Substitutions in a minibinder against an ABM domain-containing protein

The target is an ABM domain-containing protein.

Target sequence: MTAVAVLRARAGREAEMREQARSMVAASLAEPGCLSYRNYVDPDDPRAWVVVEEWETREAFEAHLASPHLARSLERTAELLDGPPELRVLTAAG

Starting binder sequence: MSLADIILELIISLPIAFFEFVREAQKNGKMSKKKRKKLWKGFMAGIKALIKLDQEEQKKEKEEKQ

Modelled complex:
């Protein structure tokens, strides 16, 4: 199961948002069923921070969405973002 | 589309709607950071309840195929 999350920083808050988003990597990788957790920047949108996540099972991904460390991260980034996080769940096309 | 798939879409979509509500209230100066954190915790509890429902629906689907 693949998830793609896009976080858009408020103008002038990019470095703070990136720091908070980067702090999620070790905690997420430690979760049961996390296969990978990678951050990307969009070269055409400096406010965008993209996270590509791979989860072994749907249950592992759902546990991540309900995790205390994710909730704390969302609380810390709420004032840093220019809107809500975008999230898409993907399956392999072939 | 299965009921479990619909529940998953709700789990994904509801934080977005709630985030917008909190941002609009904060933008107008009507909500402290302390109140926002309390509301966010309540909302995450609701998401956990939806996850439980999703798991129950997936279990039912597996039992029906046996």
């Amino acid at each position: 199961m693949t998830a793609v999350a896009v976080l858009r920083a408020r103008a002038g808050r990019e470095a703070e948002m990136r720091e908070q988003a980067r702090s999620m990597v070790a905690a997420s990788l430690a979760e049961p069923g996390c296969l990978s957790y990678r951050n990307y920047v969009d070269p055409d949108d400096p406010r965008a921070w993209v996270v590509v996540e791979e989860w072994e099972t749907r249950e592992a991904f759902e546990a991540h969405l309900a995790s205390p460390h994710l909730a704390r991260s969302l609380e810390r980034t709420a004032e840093l973002l220019d809107g809500p996080p975008e999230l898409r769940v993907l399956t392999a096309a072939g | 589309m299965s009921l479990a798939d619909i529940i998953l879409e709700l789990i994904i979509s509801l934080p977005i709607a709630f985030f917008e509500f909190v941002r609009e209230a904060q933008k107008n100066g009507k909500m402290s950071k302390k109140k926002r954190k309390k509301l966010w915790k309540g909302f995450m509890a609701g998401i956990k309840a939806l996850i439980k429902l999703d798991q129950e629906e997936q279990k039912k689907e597996k039992e029906e195929k046996q």

All structures and binding outcomes here come from computation, not measurement.

1. Q: What do the binder substitutions I12->P, F19->A and I51->V do to the starting design?

A: Predicted affinity is lower, so the start remains the parent sequence. Neither design has a reliable placement on the target, so contacts cannot explain the result. Proline may disturb the binder's first helix, but its effect is not isolated.

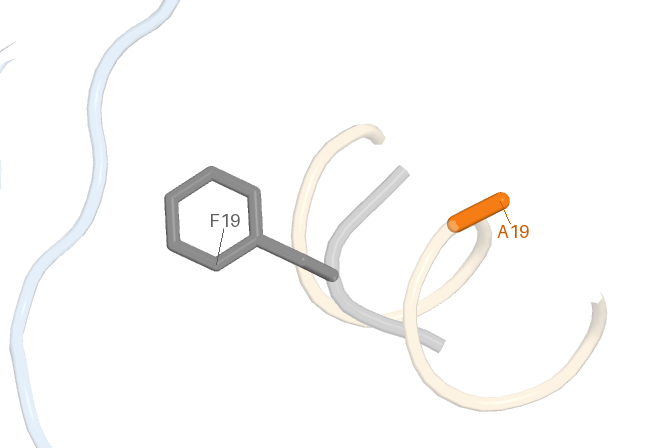
F19->A, with the old binder laid onto the new pose, shows the old side chain in gray and the new in orange; target residues, blue in close-ups, are too distant to draw. These views use one predicted model apiece and draw its polar contacts as dashes; the text goes by what most predictions agree on, which may be fewer bonds.

2. Q: How does L8->F, in the first helix, fare?

A: The modelled interaction gets stronger, and this mutant becomes the parent sequence. The binder now adopts a defined position, with its F8 against target M1, R58, F61, E62 and V89. A broad aromatic ring probably fills this patch more fully than leucine.

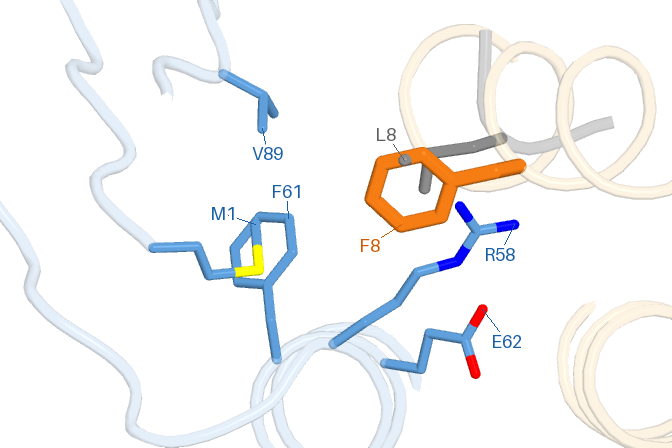
L8->F is shown with target M1, R58, F61, E62 and V89.

3. Q: What follows from D54->Y in the second helix?

A: Predicted affinity is much lower, and the parent sequence stays. Binder D54 forms a salt bridge with target R58, despite lying near the like charge of target E62. With tyrosine, the binder's placement becomes uncertain, suggesting that the charge pair matters or that the ring is too bulky here.

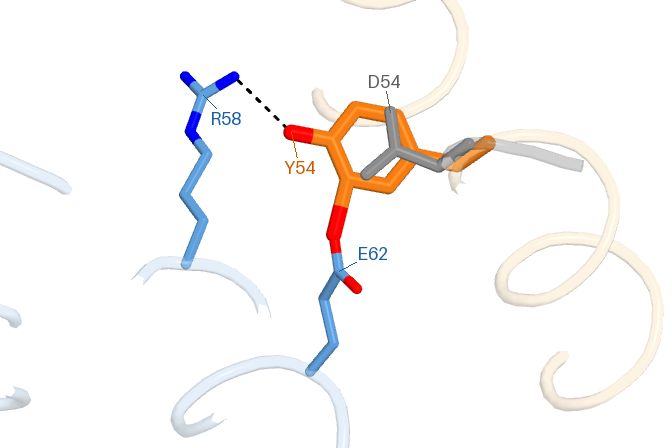
D54->Y is shown with target R58 and E62.

4. Q: What is the effect of F19->V in the first helix?

A: The mutant is superior by the score and is carried forward. Binder F19 touches target L74, T77, A78, L81, P84 and P85, whereas valine keeps only L74, A78 and P85. A compact hydrophobic group may let the helix sit more comfortably, even though it touches less.

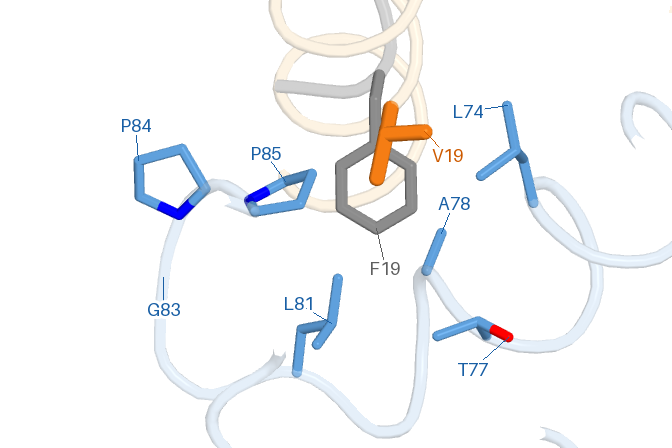
F19->V appears among target residues including L74, A78, L81 and P85.

5. Q: How do F8->Y, I12->M and R36->H perform together?

A: The modelled interaction gets far weaker, and none is kept. In the parent sequence, F8 occupies the patch around target F61, I12 meets target V89, and R36 pairs with target E75. The mutant cannot be placed reliably. A buried hydroxyl, a longer side chain or a lost charge could each be responsible.

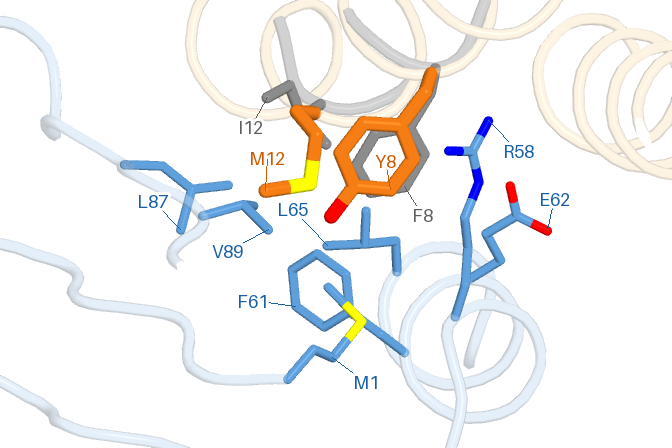
F8->Y and I12->M are laid onto the earlier pose near target F61, L87 and V89.

6. Q: What happens with F8->W, K27->R and Q55->R?

A: Predicted affinity is higher, and all three are adopted. Binder W8 keeps the partners of phenylalanine, while position 27 still makes no lasting contact. Binder Q55 only grazes target E59 and E62, but arginine forms a salt bridge with E62. This may contribute to the gain, which comes despite binder A4 and D5 losing their bonds to target R58.

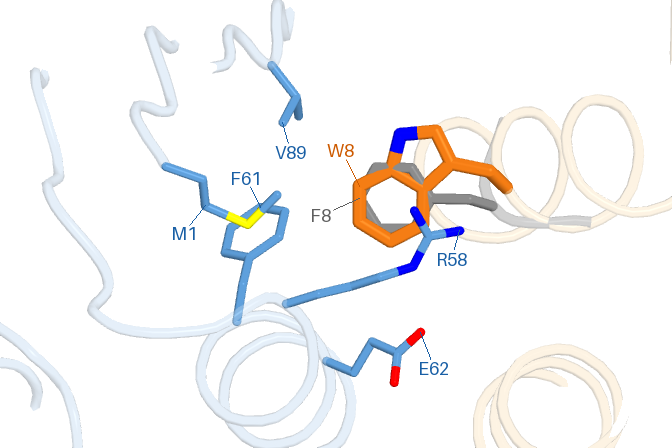
F8->W is shown with target M1, R58, F61, E62 and V89.

7. Q: How does the combination V19->A, I51->K and D54->L compare?

A: It is far inferior by the score and is discarded. No dependable arrangement remains. Alanine shrinks the group facing target L74, A78 and P85, lysine replaces a hydrophobic contact with target E62, and leucine cannot form the salt bridge to target R58. Their effects cannot be separated.

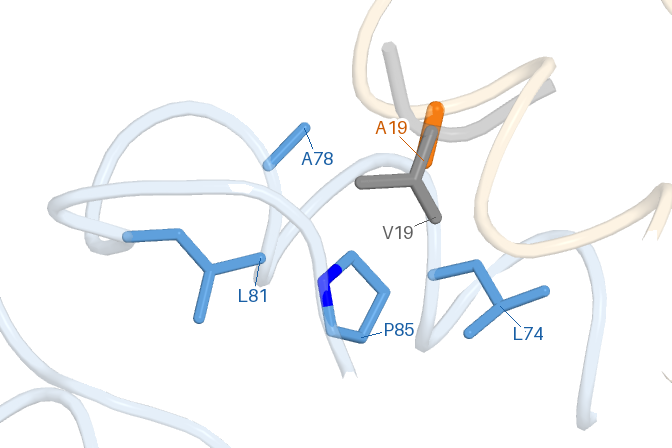
V19->A is laid onto the earlier pose beside target L74, A78, L81 and P85.

8. Q: What does R36->I do in the second helix?

A: The modelled interaction gets weaker, so arginine stays. Binder R36 lies against target E75 and pairs with its charge, whereas isoleucine finds no steady partner. New contacts elsewhere, including binder K37 against target E75, apparently do not make up for the salt bridge.

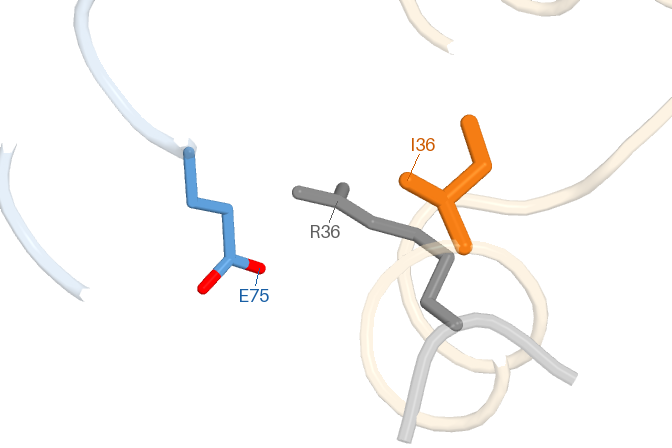
R36->I is shown with target E75.

9. Q: What results from W8->R, I51->Y and R55->Y?

A: Predicted affinity is far lower, leaving the parent sequence unchanged. The binder loses its defined position. Plausibly, arginine at binder position 8 suits neither hydrophobic target F61 nor positive target R58, while the tyrosines disrupt the packing and salt bridge at target E62.

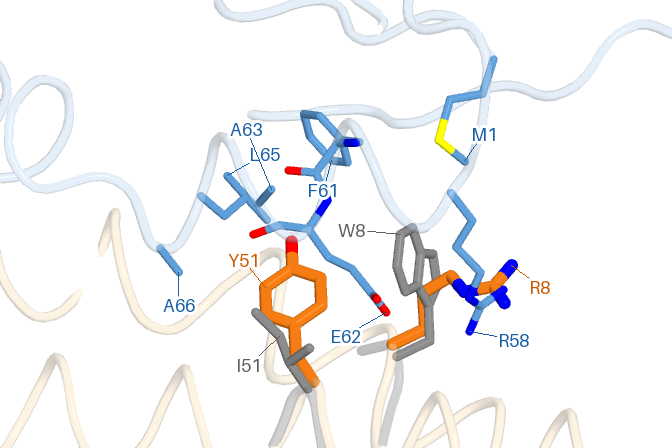
W8->R and I51->Y are laid onto the earlier pose near target R58, F61 and E62.

10. Q: How do W8->T, Q26->R and I47->F fare?

A: By the score the mutant is far inferior, and it is dropped. In the parent sequence, Q26 hydrogen-bonds to the backbone of target E79 and I47 rests on target L65 and A66. The mutant has no clear binding mode. Losing the ring at binder position 8 is a likely contributor, though not an isolated one.

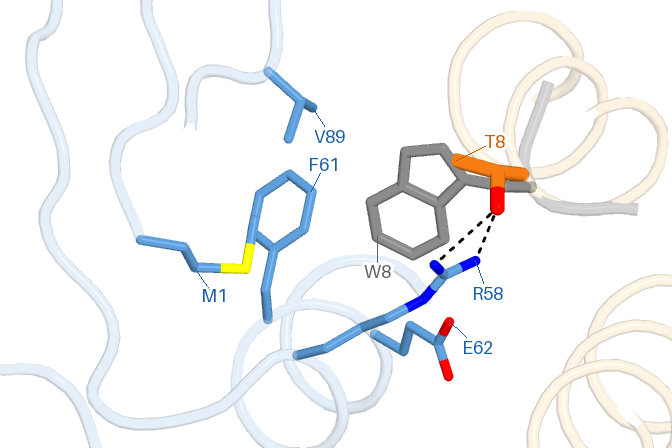
W8->T is shown with target M1, R58, F61, E62 and V89.

11. Q: What do I16->L, I51->K and R55->K bring?

A: The modelled interaction gets much weaker, and the parent sequence stands. Binder I16 touches target P85, and binder I51 and R55 engage target E62, but the mutant's placement is unreliable. I51->K, shared with mutant 7, is the least conservative substitution and a reasonable suspect.

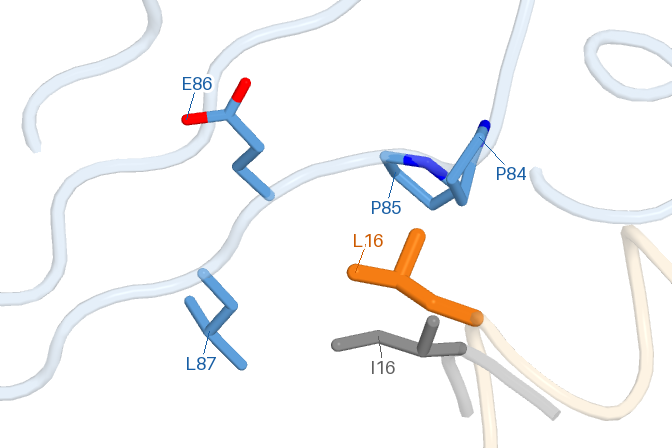
I16->L is laid onto the earlier pose beside target P84, P85, E86 and L87.

12. Q: What is the effect of R23->K in the first helix?

A: Predicted affinity is lower, so R23 is retained. Lysine still meets target A78 and L81, and trades packing against target G83 for a hydrogen bond to its backbone. Binder W8 also loses target V89. Arginine's flat end may cover this loop better, but the contacts give no clear explanation.

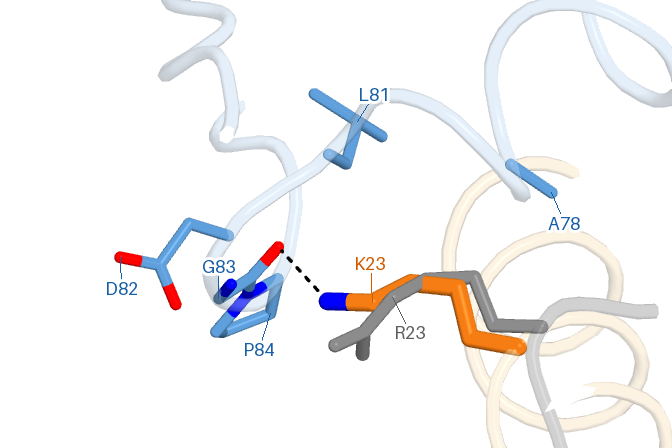
R23->K is shown with target A78, L81, D82, G83 and P84.

13. Q: How do F43->M, M44->V and R55->T, all in the second helix, perform?

A: The mutant is inferior by the score and is set aside. Binder M43 keeps target A71 and adds L74, but binder V44 loses target P68 and only brushes A66 and A71. Threonine gives up the salt bridge to target E62. These losses may outweigh the added packing.

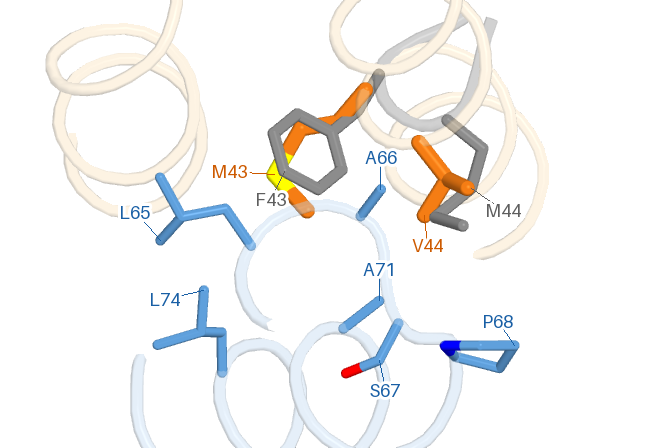
M44->V and F43->M appear near target A66, P68, A71 and L74.

14. Q: What happens with I16->V, W40->I and K65->A?

A: The modelled interaction gets stronger, giving a new parent sequence. Binder V16 keeps target P85, binder position 40 shifts from target P68 and A71 to E75, and binder position 65 has no steady partner either way. Binder E20, F43 and M44 gain target P85, L74 and A71, respectively. Removing the bulky tryptophan may let its neighbours settle closer.

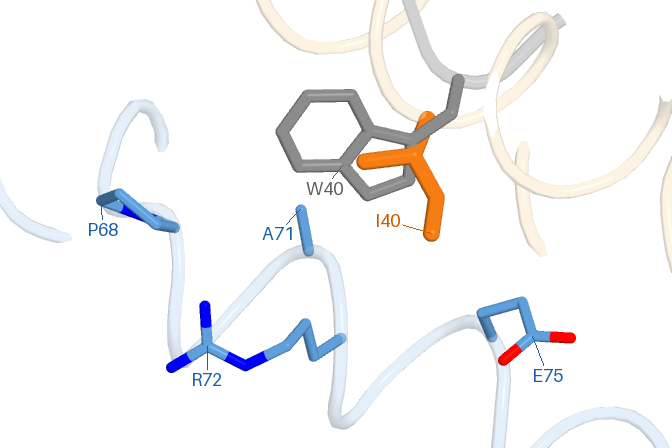
W40->I is shown with target P68, A71, R72 and E75.

15. Q: What follows from W8->F, I12->V and I47->V?

A: Predicted affinity is higher, and all three are carried forward. Binder F8 reaches target V89, which tryptophan no longer touches in the parent sequence. Binder V12 adds target L87 to V89, and binder V47 keeps target L65 and A66. Binder A4 and D5 regain their bonds to target R58, suggesting that the smaller side chains together allow a closer fit.

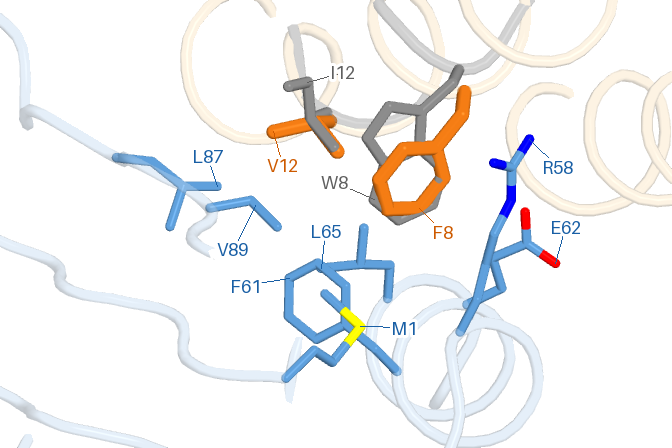
W8->F and I12->V appear near target R58, F61, L87 and V89.

16. Q: How do A4->S, S13->D and E20->D, all in the first helix, compare?

A: This mutant is inferior by the score and is not kept. Binder S4 adds a hydrogen bond to target R58, position 13 remains without a steady contact, and binder D20 stays against target P84. Binder F18, however, loses target L74 and E75, and binder I40 loses target R72, which may offset the new bond.

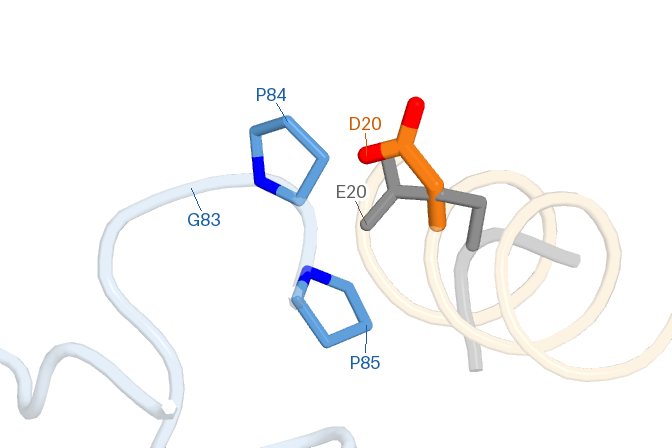
E20->D is shown with target G83, P84 and P85.

17. Q: What does E20->D do alone?

A: The modelled interaction gets weaker, so glutamate stays. Either side chain touches target P84, but binder F18, I40 and K48 lose target E75, R72 and A66, respectively. The shorter acid may shift how the binder sits, and could account for part of the result in mutant 16.

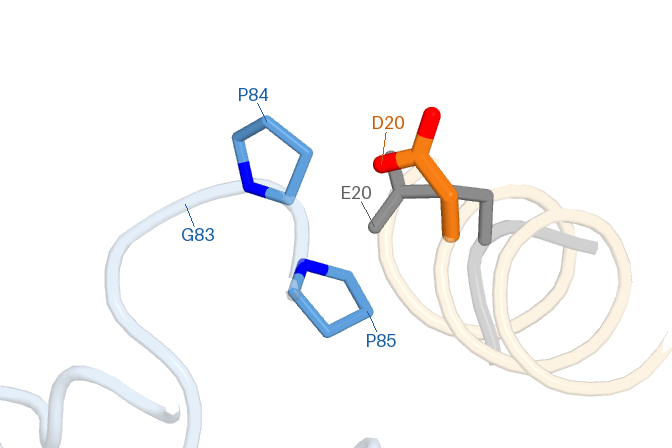
E20->D alone is shown beside target G83, P84 and P85.

18. Q: What results from A4->T, K48->I and I51->K?

A: Predicted affinity is much lower, and the mutant is rejected. In the parent sequence these positions meet target R58, A66 and E62, respectively; afterwards no trustworthy placement remains. Every mutant containing I51->K fares badly, suggesting that a nearby acid does not make lysine suitable, although this substitution never appears alone.

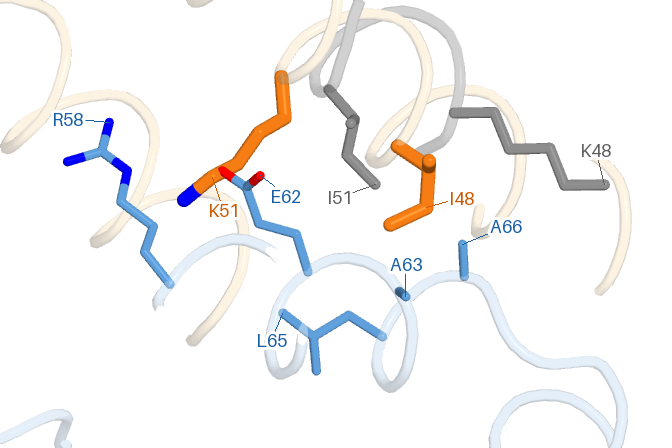
I51->K and K48->I are laid onto the earlier pose near target R58, E62 and A66.

19. Q: How do A4->S, P15->V and M44->Q fare?

A: The modelled interaction gets weaker, and the parent sequence is retained. Binder S4 adds a hydrogen bond to target R58, and binder V15 rests on target L65, which proline only skims. However, binder Q44 loses target P68, and binder F18 loses target L74 and E75. The lost hydrophobic packing may matter more than the gains.

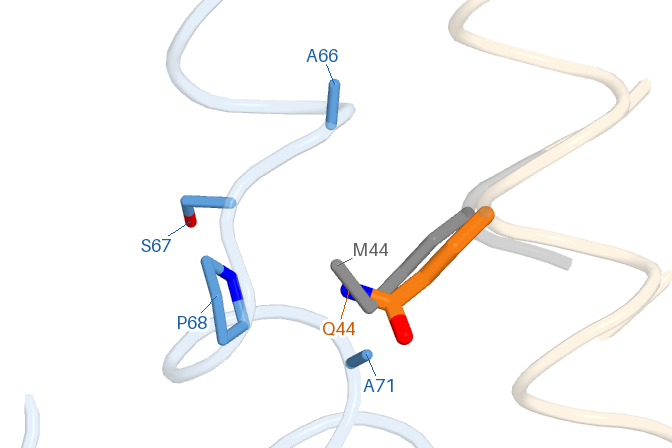
M44->Q is shown with target A66, S67, P68 and A71.

The best design is mutant 15, with far higher predicted affinity than the start. It carries L8->F, I12->V, I16->V, F19->V, K27->R, W40->I, I47->V, Q55->R and K65->A.

Final binder sequence: MSLADIIFELIVSLPVAFVEFVREAQRNGKMSKKKRKKLIKGFMAGVKALIKLDREEQKKEKEEAQ

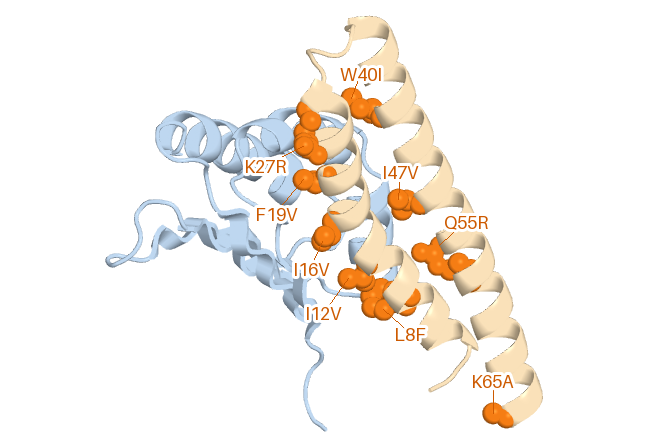
The final complex shows the target in pale blue and the binder in pale orange, with side chains that differ from the start as orange spheres.

The predictions favor an aromatic anchor at binder position 8, against target M1, R58, F61, E62 and V89. Phenylalanine serves, and tryptophan is tolerated. They also favor compact hydrophobic side chains at binder positions 12, 16, 19, 40 and 47, although only position 19 is tested alone. Alongside these, binder F18, F43 and M44 cover the target helix around P68, A71 and L74.

Around this core, the predictions favor acids at binder positions 5 and 54 for target R58, and arginines at binder positions 36 and 55 for target E75 and E62. Binder E20 and R23 suit the target's G83 and P84 loop better than aspartate and lysine do. The predictions argue against tyrosine at binder position 54, isoleucine at 36 and a bulky ring at 19. Less certainly, since the evidence comes from combined substitutions, they disfavor small or charged residues at binder position 8 and lysine in place of binder I51.